The target is nicotinic acid mononucleotide adenyltransferase from Flavobacteriales, or possibly one domain of it: MRKIVLVLMMLFVGLVYSQEDKKVTYEQKGDLVQATYYYDNGQVEQQGFFKQEKLHGEWKYYNEEGKEIAVGSYNLGKKVGKWTFKNDDSTKEVEYLDGKVINVSEVANSGS

The starting design is a 68-residue minibinder: MSREERKKKYFEKIKELVKDMSEEDVELAREIGKEWGNPAFMRHFLEEDNPKKLLKLFIKDKKKQLAQ

Predicted complex (target, then binder):
């Protein structure tokens, strides 16, 4: 059982590592730098800000079809507030207080 | 850090997460990964400062949903 979970996670880690070779652009916006990462097909993969070379502000994540699949915020490298993740049927909410996870919940997507 | 070193680092992190889990909890974790296996969700999880606590919270929420 545990070997099967490890194998699945190893395959998915390989997918995450392939993203490190993806195109990224940076744009200075005052004391923030906006970073945009792209899929090979040219669609935006993720976009957000850095401040003082740390993740900062709102970060959004998209699938290859351009649909938003996650959104959350950082404060100088620490995850803060509510992070949401979507699949076709539901939304997971992960809540942070000062970089520490404090709650997880899942709700069905609206509009069905 | 090379690509291979990063892969090894994430693999070791996953091994540590699951080593103390019951078979039931491992199966629930597997099903969560199957349902939510997109790059953003998995990256968020792998970059988490306290991934064991996050995984326990995912499993607790999954058990709550299944109990209804």
């Amino acid at each position: 059982m545990r070997k099967i979970v490890l194998v699945l996670m190893m395959l998915f880690v390989g997918l995450v590592y392939s993203q490190e070779d993806k195109k990224v652009t940076y744009e200075q916006k005052g004391d923030l730098v906006q970073a945009t990462y792209y899929y090979d097909n040219g669609q935006v993969e993720q976009q957000g800000f850095f401040k003082q070379e740390k993740l900062h502000g709102e970060w959004k994540y998209y699938n290859e079809e351009g649909k938003e699949i996650a959104v959350g915020s950082y404060n100088l490298g620490k995850k803060v507030g509510k992070w949401t993740f979507k699949n076709d049927d539901s939304t997971k909410e992960v809540e942070y207080l000062d970089g520490k996870v404090i709650n997880v919940s899942e709700v069905a997507n609206s509009g069905s | 850090m090379s690509r291979e070193e990063r892969k090894k680092k994430y693999f070791e992190k996953i091994k540590e997460l699951v080593k103390d889990m019951s078979e039931e909890d491992v199966e629930l974790a597997r099903e969560i990964g199957k349902e939510w296996g997109n790059p953003a969700f998995m990256r968020h999880f792998l970059e988490e400062d306290n991934p064991k606590k996050l995984l326990k919270l995912f499993i607790k929420d999954k058990k709550k949903q299944l109990a209804q």

The site is a stretch of the target's β-strands and adjoining loops. The binder's Trp36, Phe41 and His44 gather around the target's Phe85, while the binder's fourth helix lies along the target's Val94, Val101 and Val104. The binder's first helix reaches toward the target's N-terminal region. Every structure and binding effect here is computed, not measured.

## Variant 1: Phe45 and Glu48

We begin with Phe45Arg and Glu48Asp. Phe45 has no steady target contact, while Glu48 forms a salt bridge with the target's Lys79 and a hydrogen bond with its Tyr96.

The pair is expected to weaken binding sharply, and no reliable pose emerges. A shorter acid might strain those bonds, or Phe45 might support the binder's own fold.

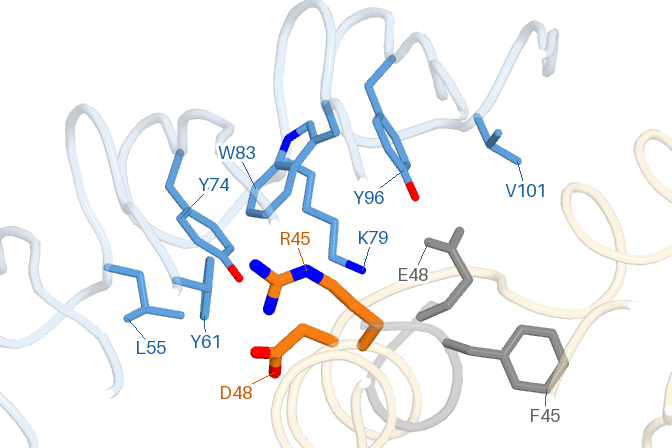
Glu48Asp and Phe45Arg, overlaid on the earlier pose near the target's Lys79 and Tyr96, with old side chains gray, new ones orange and target residues blue. The close-ups each come from a single predicted structure, whose polar contacts are dashed; only those that persist from model to model count as bonds in the text.

## Variant 2: Lys15 and His44

Next come Lys15Arg and His44Lys. Lys15 has no regular partner. His44 hydrogen-bonds to the target's Lys79 and Tyr96 and rests against its Trp83 and Phe85.

Under these mutations, predicted affinity moves far downward, and the binder's placement becomes uncertain. His44Lys is the likelier cause, since it trades a ring among aromatics for a positive charge beside the target's Lys79.

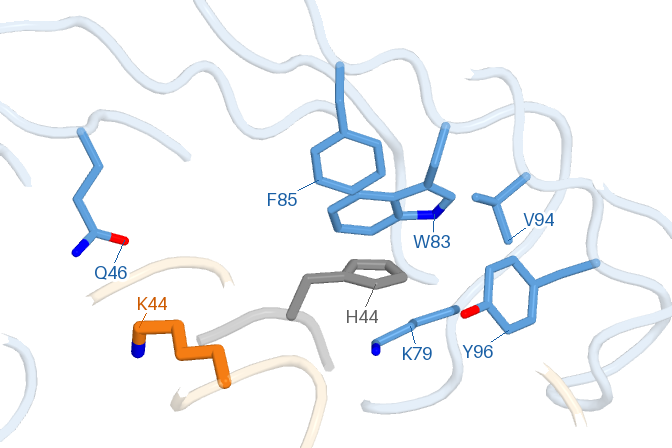
His44Lys, overlaid on the earlier pose, with the target's Lys79, Trp83, Phe85 and Tyr96.

## Variant 3: Arg30, Glu48 and Asp61

This variant combines Arg30Ile, Glu48Phe and Asp61Ser. Arg30 grazes the target's Ile4 and Leu8, Glu48 holds its Lys79 and Tyr96, and Asp61 lies against its Val104 and Ser105, near Glu106.

With all three present, the binder's modelled hold loosens greatly, leaving no dependable pose. Phenylalanine cannot make Glu48's polar bonds, which may be part of the reason.

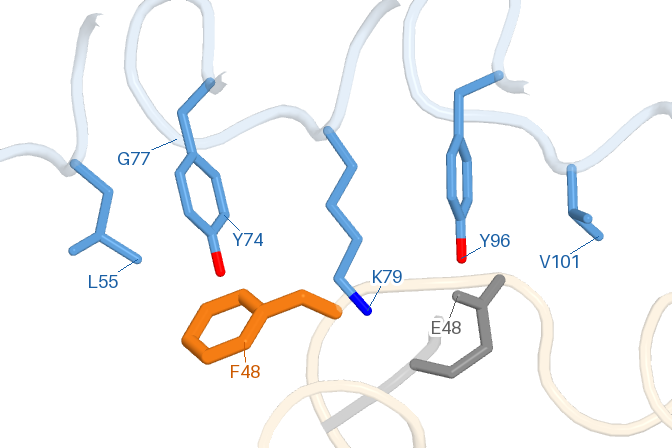
Glu48Phe, overlaid on the earlier pose, beside the target's Lys79 and Tyr96.

## Variant 4: Arg6 and Trp36

Here the mutations are Arg6Lys and Trp36Lys. Arg6 pairs with the target's Glu20. Trp36 nestles against the target's Phe85 to Asn87, Ser90 to Lys92, and Glu106.

The combination is likely a setback for predicted binding, and the complex has no clear arrangement. Position 6 keeps its charge, so suspicion falls on position 36, where a slender lysine can hardly replace a broad indole ring.

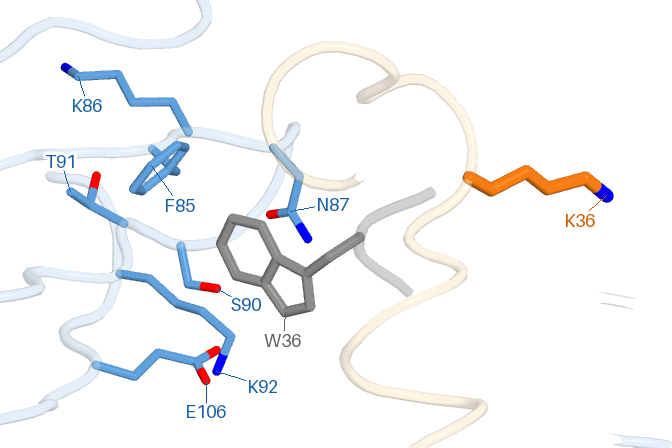
Trp36Lys, overlaid on the earlier pose, among the target's Phe85, Asn87 and Lys92.

## Variant 5: Lys7, Ser22 and Asp61

Lys7Val, Ser22Tyr and Asp61Glu arrive together. Lys7 leans on the target's Tyr17, Ser22 has no lasting contact, and Asp61 sits near the target's Glu106.

After these mutations, computed affinity is much lower, with no trustworthy pose. A longer acid could worsen repulsion from the target's Glu106, but any of the three could be responsible.

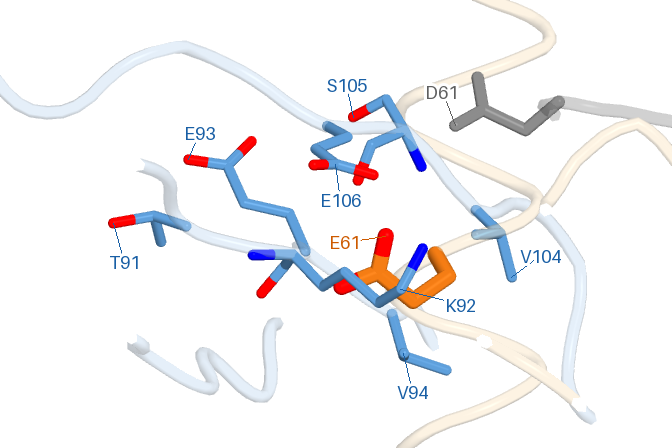
Asp61Glu, overlaid on the earlier pose, near the target's Lys92, Val104 and Glu106.

## Variant 6: Asp20, Glu48 and Gln65

The next set is Asp20Gln, Glu48Leu and Gln65His. Asp20 is free of the target, Glu48 bonds to the target's Lys79 and Tyr96, and Gln65 hydrogen-bonds to its Glu106.

The predicted effect is that binding gets much weaker. There is no firm pose to inspect, but losing the acid at position 48 is again a plausible contributor.

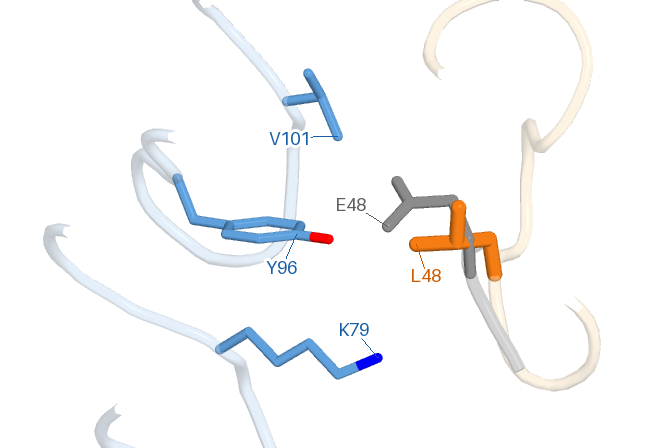
Glu48Leu with the target's Lys79, Tyr96 and Val101.

## Variant 7: Arg3, Met42 and Leu54

This variant carries Arg3Lys, Met42Pro and Leu54Phe. Arg3 forms a salt bridge with the target's Asp21, Met42 touches its Phe12, and Leu54 meets its Val101.

Together they are expected to weaken binding, and the binder finds no settled position. Proline may disrupt the third helix, and phenylalanine may crowd the target's Val101.

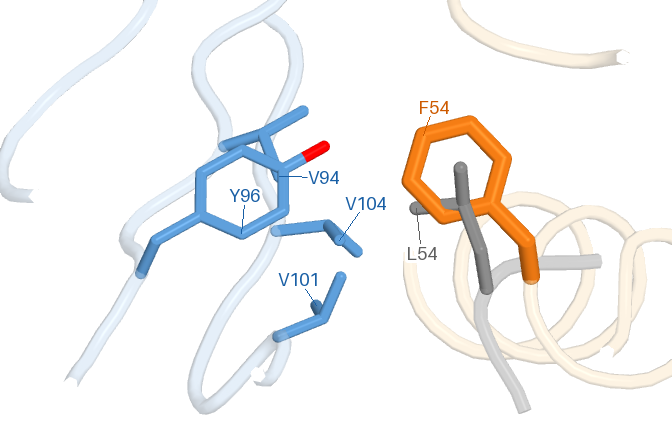
Leu54Phe near the target's Val94, Tyr96, Val101 and Val104.

## Variant 8: Glu5 and Phe45

Glu5Leu and Phe45Glu alter two residues that have no steady contact with the target.

Under this pair, predicted affinity drops steeply and the pose is unresolved. The contacts don't explain it. Both variants that put a charge at position 45 fare badly, hinting that Phe45 helps hold the binder in shape.

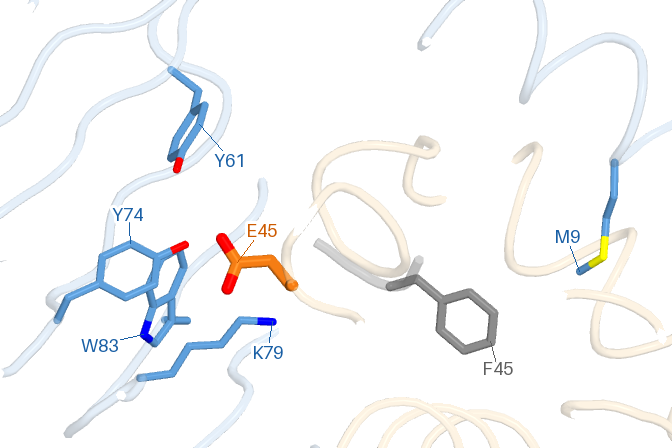
Phe45Glu, overlaid on the earlier pose, with the target's Tyr61, Lys79 and Trp83.

## Variant 9: Arg6 and Ile14

Arg6Lys returns, now with Ile14Leu. Arg6 pairs with the target's Glu20, and Ile14 rests on its Met9.

With these in place, the modelled grip stays about the same, so the starting sequence remains the working design. Lys6 keeps the salt bridge and Leu14 still meets the target's Met9. That tolerance points more firmly to Trp36Lys as the problem in variant 4.

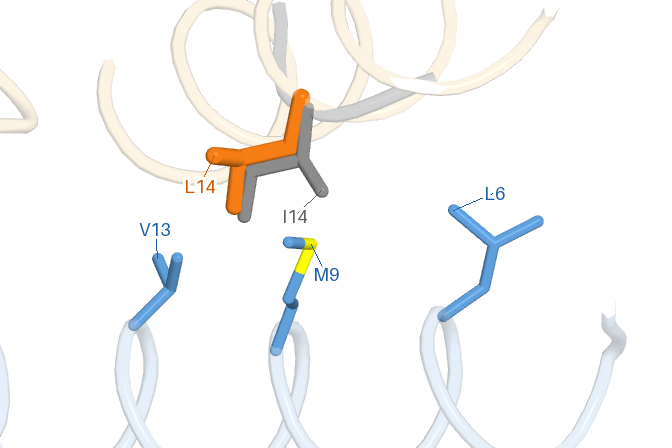
Ile14Leu beside the target's Leu6, Met9 and Val13.

## Variant 10: Leu57 and Phe58

Leu57Val and Phe58Trp change neighbors in the fourth helix. Leu57 covers the target's Val101 and Val104, and Phe58 fits against its Lys92, Val94 and Val104.

Computationally, this is likely a major setback, with no convincing pose. Shrinking one side chain while enlarging the next probably spoils the fit to the target's valines.

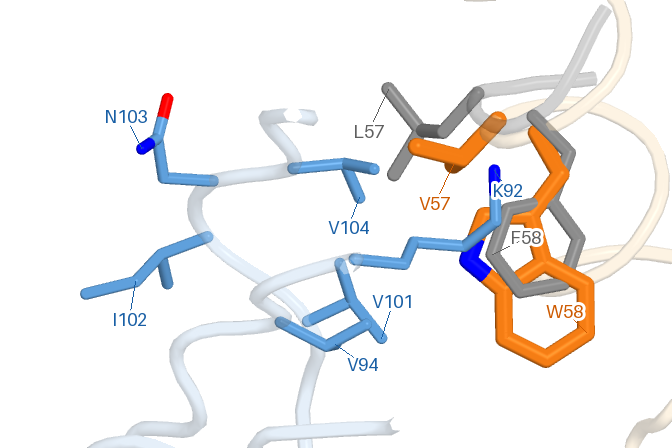
Leu57Val and Phe58Trp against the target's Val94, Val101 and Val104.

## Variant 11: Phe41 and Glu47

Now we have Phe41Ser and Glu47Tyr. Phe41 lies against the target's Phe85 and Lys92, while Glu47 only brushes its Lys79.

After the swap, predicted affinity is lower and the binding mode is unclear. A small, polar serine would plausibly leave a gap where two aromatic rings meet.

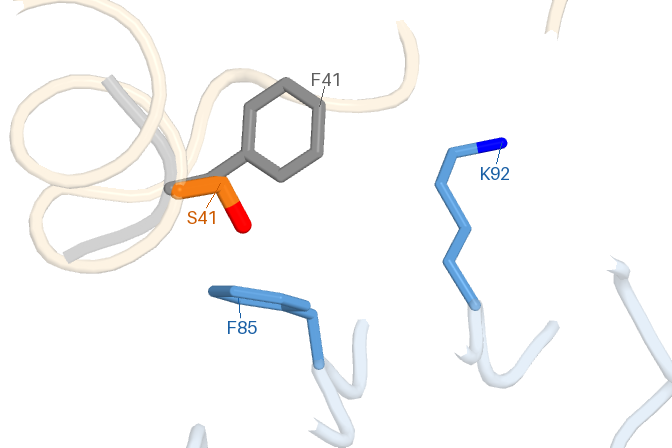
Phe41Ser with the target's Phe85 and Lys92.

## Variant 12: Ile32, Glu48 and Leu57

This one joins Ile32Thr, Glu48Ile and Leu57Val. Ile32 skims the target's Lys92, Glu48 bonds to its Lys79 and Tyr96, and Leu57 covers its Val101 and Val104.

Modelled binding gets far weaker, without a credible pose. Two earlier suspects recur: a hydrophobic residue at position 48, and a valine at 57 that is shorter than leucine and less suited to a helix.

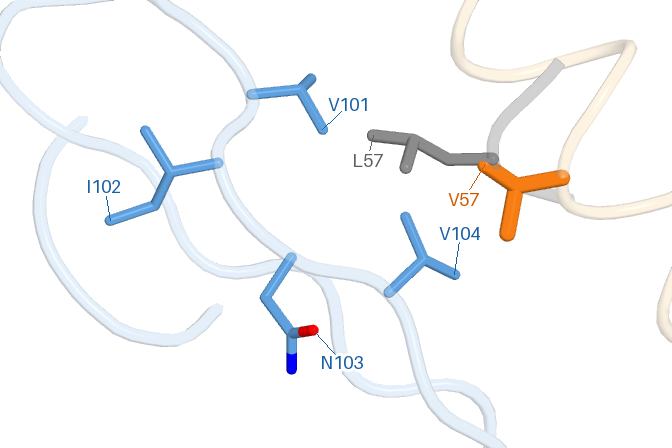
Leu57Val beside the target's Val101, Asn103 and Val104.

## Variant 13: Val18, Met21 and Phe41

The mutations are Val18Pro, Met21Ser and Phe41Met. Val18 grazes the target's Val5, Met21 has no steady partner, and Phe41 contacts the target's Phe85 and Lys92.

The trio is expected to weaken binding, and the pose is in doubt. Methionine is hydrophobic but lacks a flat ring, which may matter here. Proline could also disturb the first helix.

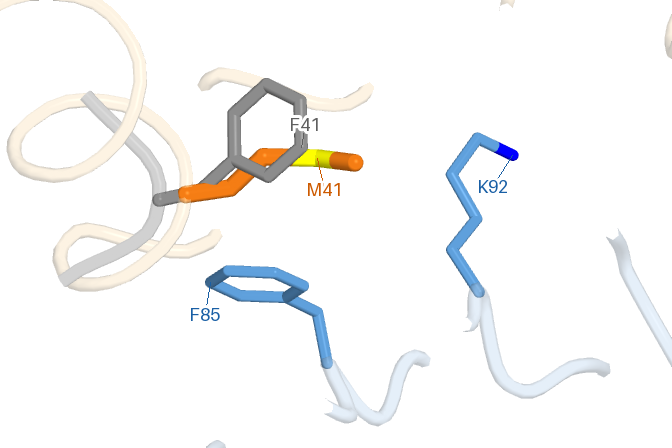
Phe41Met with the target's Phe85 and Lys92.

## Variant 14: Arg30 and Glu48

Arg30Tyr is paired with Glu48Asp. Arg30 makes only glancing contact with the target's Ile4 and Leu8, and Glu48 engages its Lys79 and Tyr96.

Under these two, predicted affinity moves far upward, and both enter the working design. Tyr30 settles against the target's Leu8, Asp48 keeps the salt bridge and hydrogen bond, and the binder's Pro39 now touches the target's Gln19.

Better hydrophobic packing or a shorter, less floppy acid could each help, and the credit can't be divided. Since Asp48 works here, Phe45Arg looks like the culprit in variant 1.

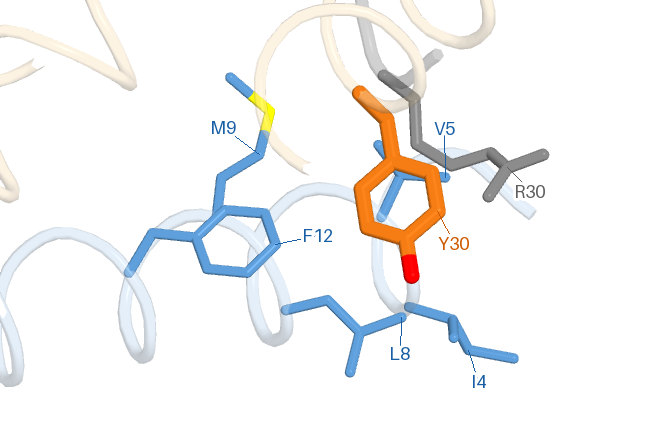
Arg30Tyr near the target's Ile4, Leu8 and Phe12.

## Variant 15: Ile14, Glu23 and Val26

Ile14Val, Glu23Ile and Val26Asp all face the target's N-terminal stretch. In the working design, Ile14 touches the target's Met9, Glu23 pairs with its Arg2, and Val26 rests on its Val5.

With these present, the computed hold loosens greatly. The pose shifts: Val14 meets the target's Leu6, Met9 and Met10, and Asp26 hydrogen-bonds to the backbone of its Ile4 and Val5. The binder's salt bridges to the target's Arg2 and Glu20 vanish, though the binder's Glu35 gains one with the target's Lys92. The new contacts apparently don't repay the losses.

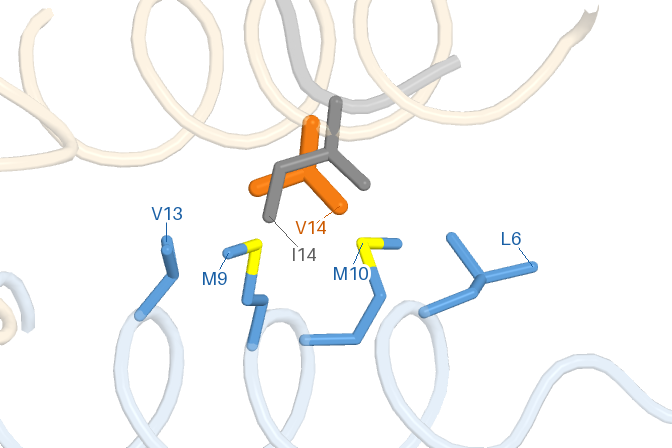
Ile14Val among the target's Leu6, Met9, Met10 and Val13.

## Variant 16: Val18, Asn38 and Asp48

Next are Val18Ile, Asn38Ala and Asp48Tyr. Val18 just reaches the target's Arg2, Asn38 lies against its Ile69, and Asp48 bonds to its Lys79 and Tyr96.

This is likely a large setback for predicted binding, and no reliable pose remains. Every variant without an acid at position 48 has done badly, though always with other mutations alongside.

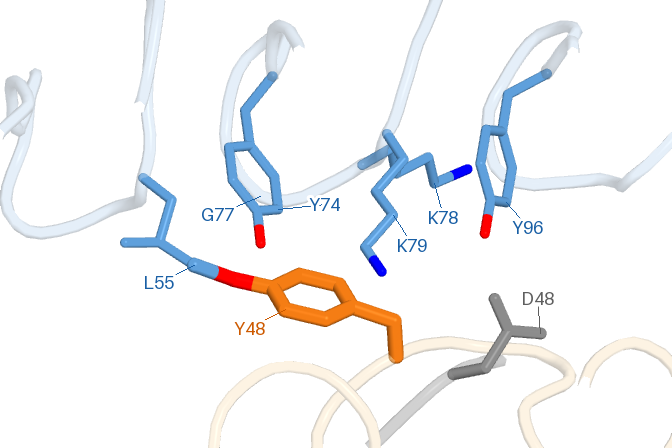
Asp48Tyr near the target's Tyr74, Lys79 and Tyr96.

## Variant 17: Lys15, Tyr30 and Pro39

Here Lys15Glu and Pro39Glu accompany Tyr30Arg, a reversion. Lys15 has no steady contact, Tyr30 rests on the target's Leu8, and Pro39 touches its Gln19.

After these mutations, predicted affinity is much higher, and all three join the working design. Neither Glu15 nor Arg30 holds the target, and Glu39 sits near a like charge, the target's Glu45, so their own contacts don't explain the gain.

The pose does shift. The first helix releases the target's Met9, Val13 and Tyr17, the binder's Arg3 pairs with the target's Glu64, and the binder's Asn38 hydrogen-bonds to the backbone of the target's Lys86. This reseating may be the benefit, and it needs no tyrosine at position 30.

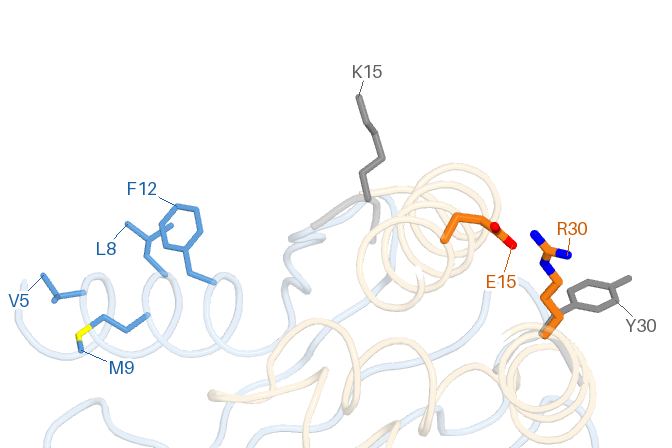
Tyr30Arg and Lys15Glu, with the target's Val5, Leu8, Met9 and Phe12.

## Variant 18: Val18 and Glu27

Val18Ala and Glu27Lys change residues that have no steady target contact in the working design.

Predicted binding gets neither appreciably stronger nor weaker, and the mutations are not kept. Both new side chains also stay clear of the target, which probably explains the indifference.

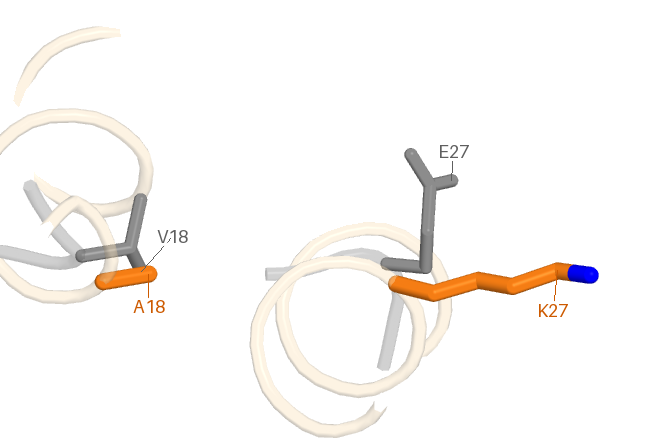
Val18Ala and Glu27Lys, with no target residue close enough to draw.

## What the target wants

The best design is variant 17: MSREERKKKYFEKIEELVKDMSEEDVELAREIGKEWGNEAFMRHFLEDDNPKKLLKLFIKDKKKQLAQ

It differs from the start by Lys15Glu, Pro39Glu and Glu48Asp, and is predicted to bind far better, with a confidently modelled interface.

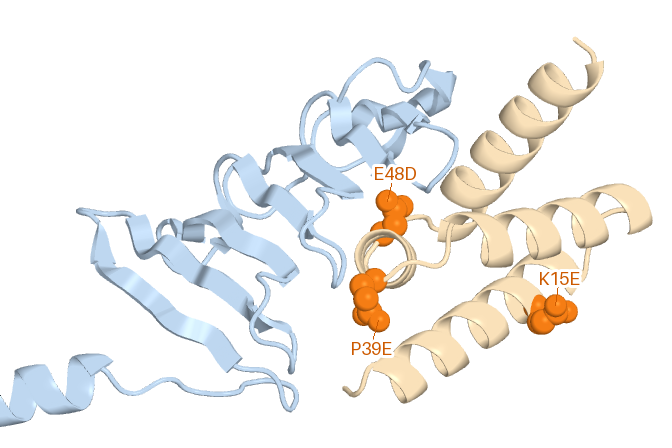
The final complex, with the target pale blue, the binder pale orange and the side chains that differ from the start as orange spheres.

The predictions favor a ring-rich center, with the binder's Trp36, Phe41 and His44 around the target's Phe85, and His44 also hydrogen-bonding to the target's Lys79. They favor a matching hydrophobic face, the binder's Leu54, Leu57 and Phe58, over the target's Val94, Val101 and Val104. At binder position 48 they favor an acid, which in the final pose keeps its hydrogen bond to the target's Tyr96 but not the salt bridge.

Polar links line the rim: the binder's Arg3, Asn38, Arg43, Asp61 and Gln65 reach the target's Glu64, Lys86, Glu45, Lys92 and Glu106, respectively. Contact with the target's hydrophobic N-terminal stretch appears dispensable.

The predictions argue against removing the central rings, resizing the fourth helix's hydrophobic residues, putting a hydrophobic side chain at position 48, or charging position 45 even though it has no steady target contact. Because the mutations always come in groups, each of these preferences is an inference.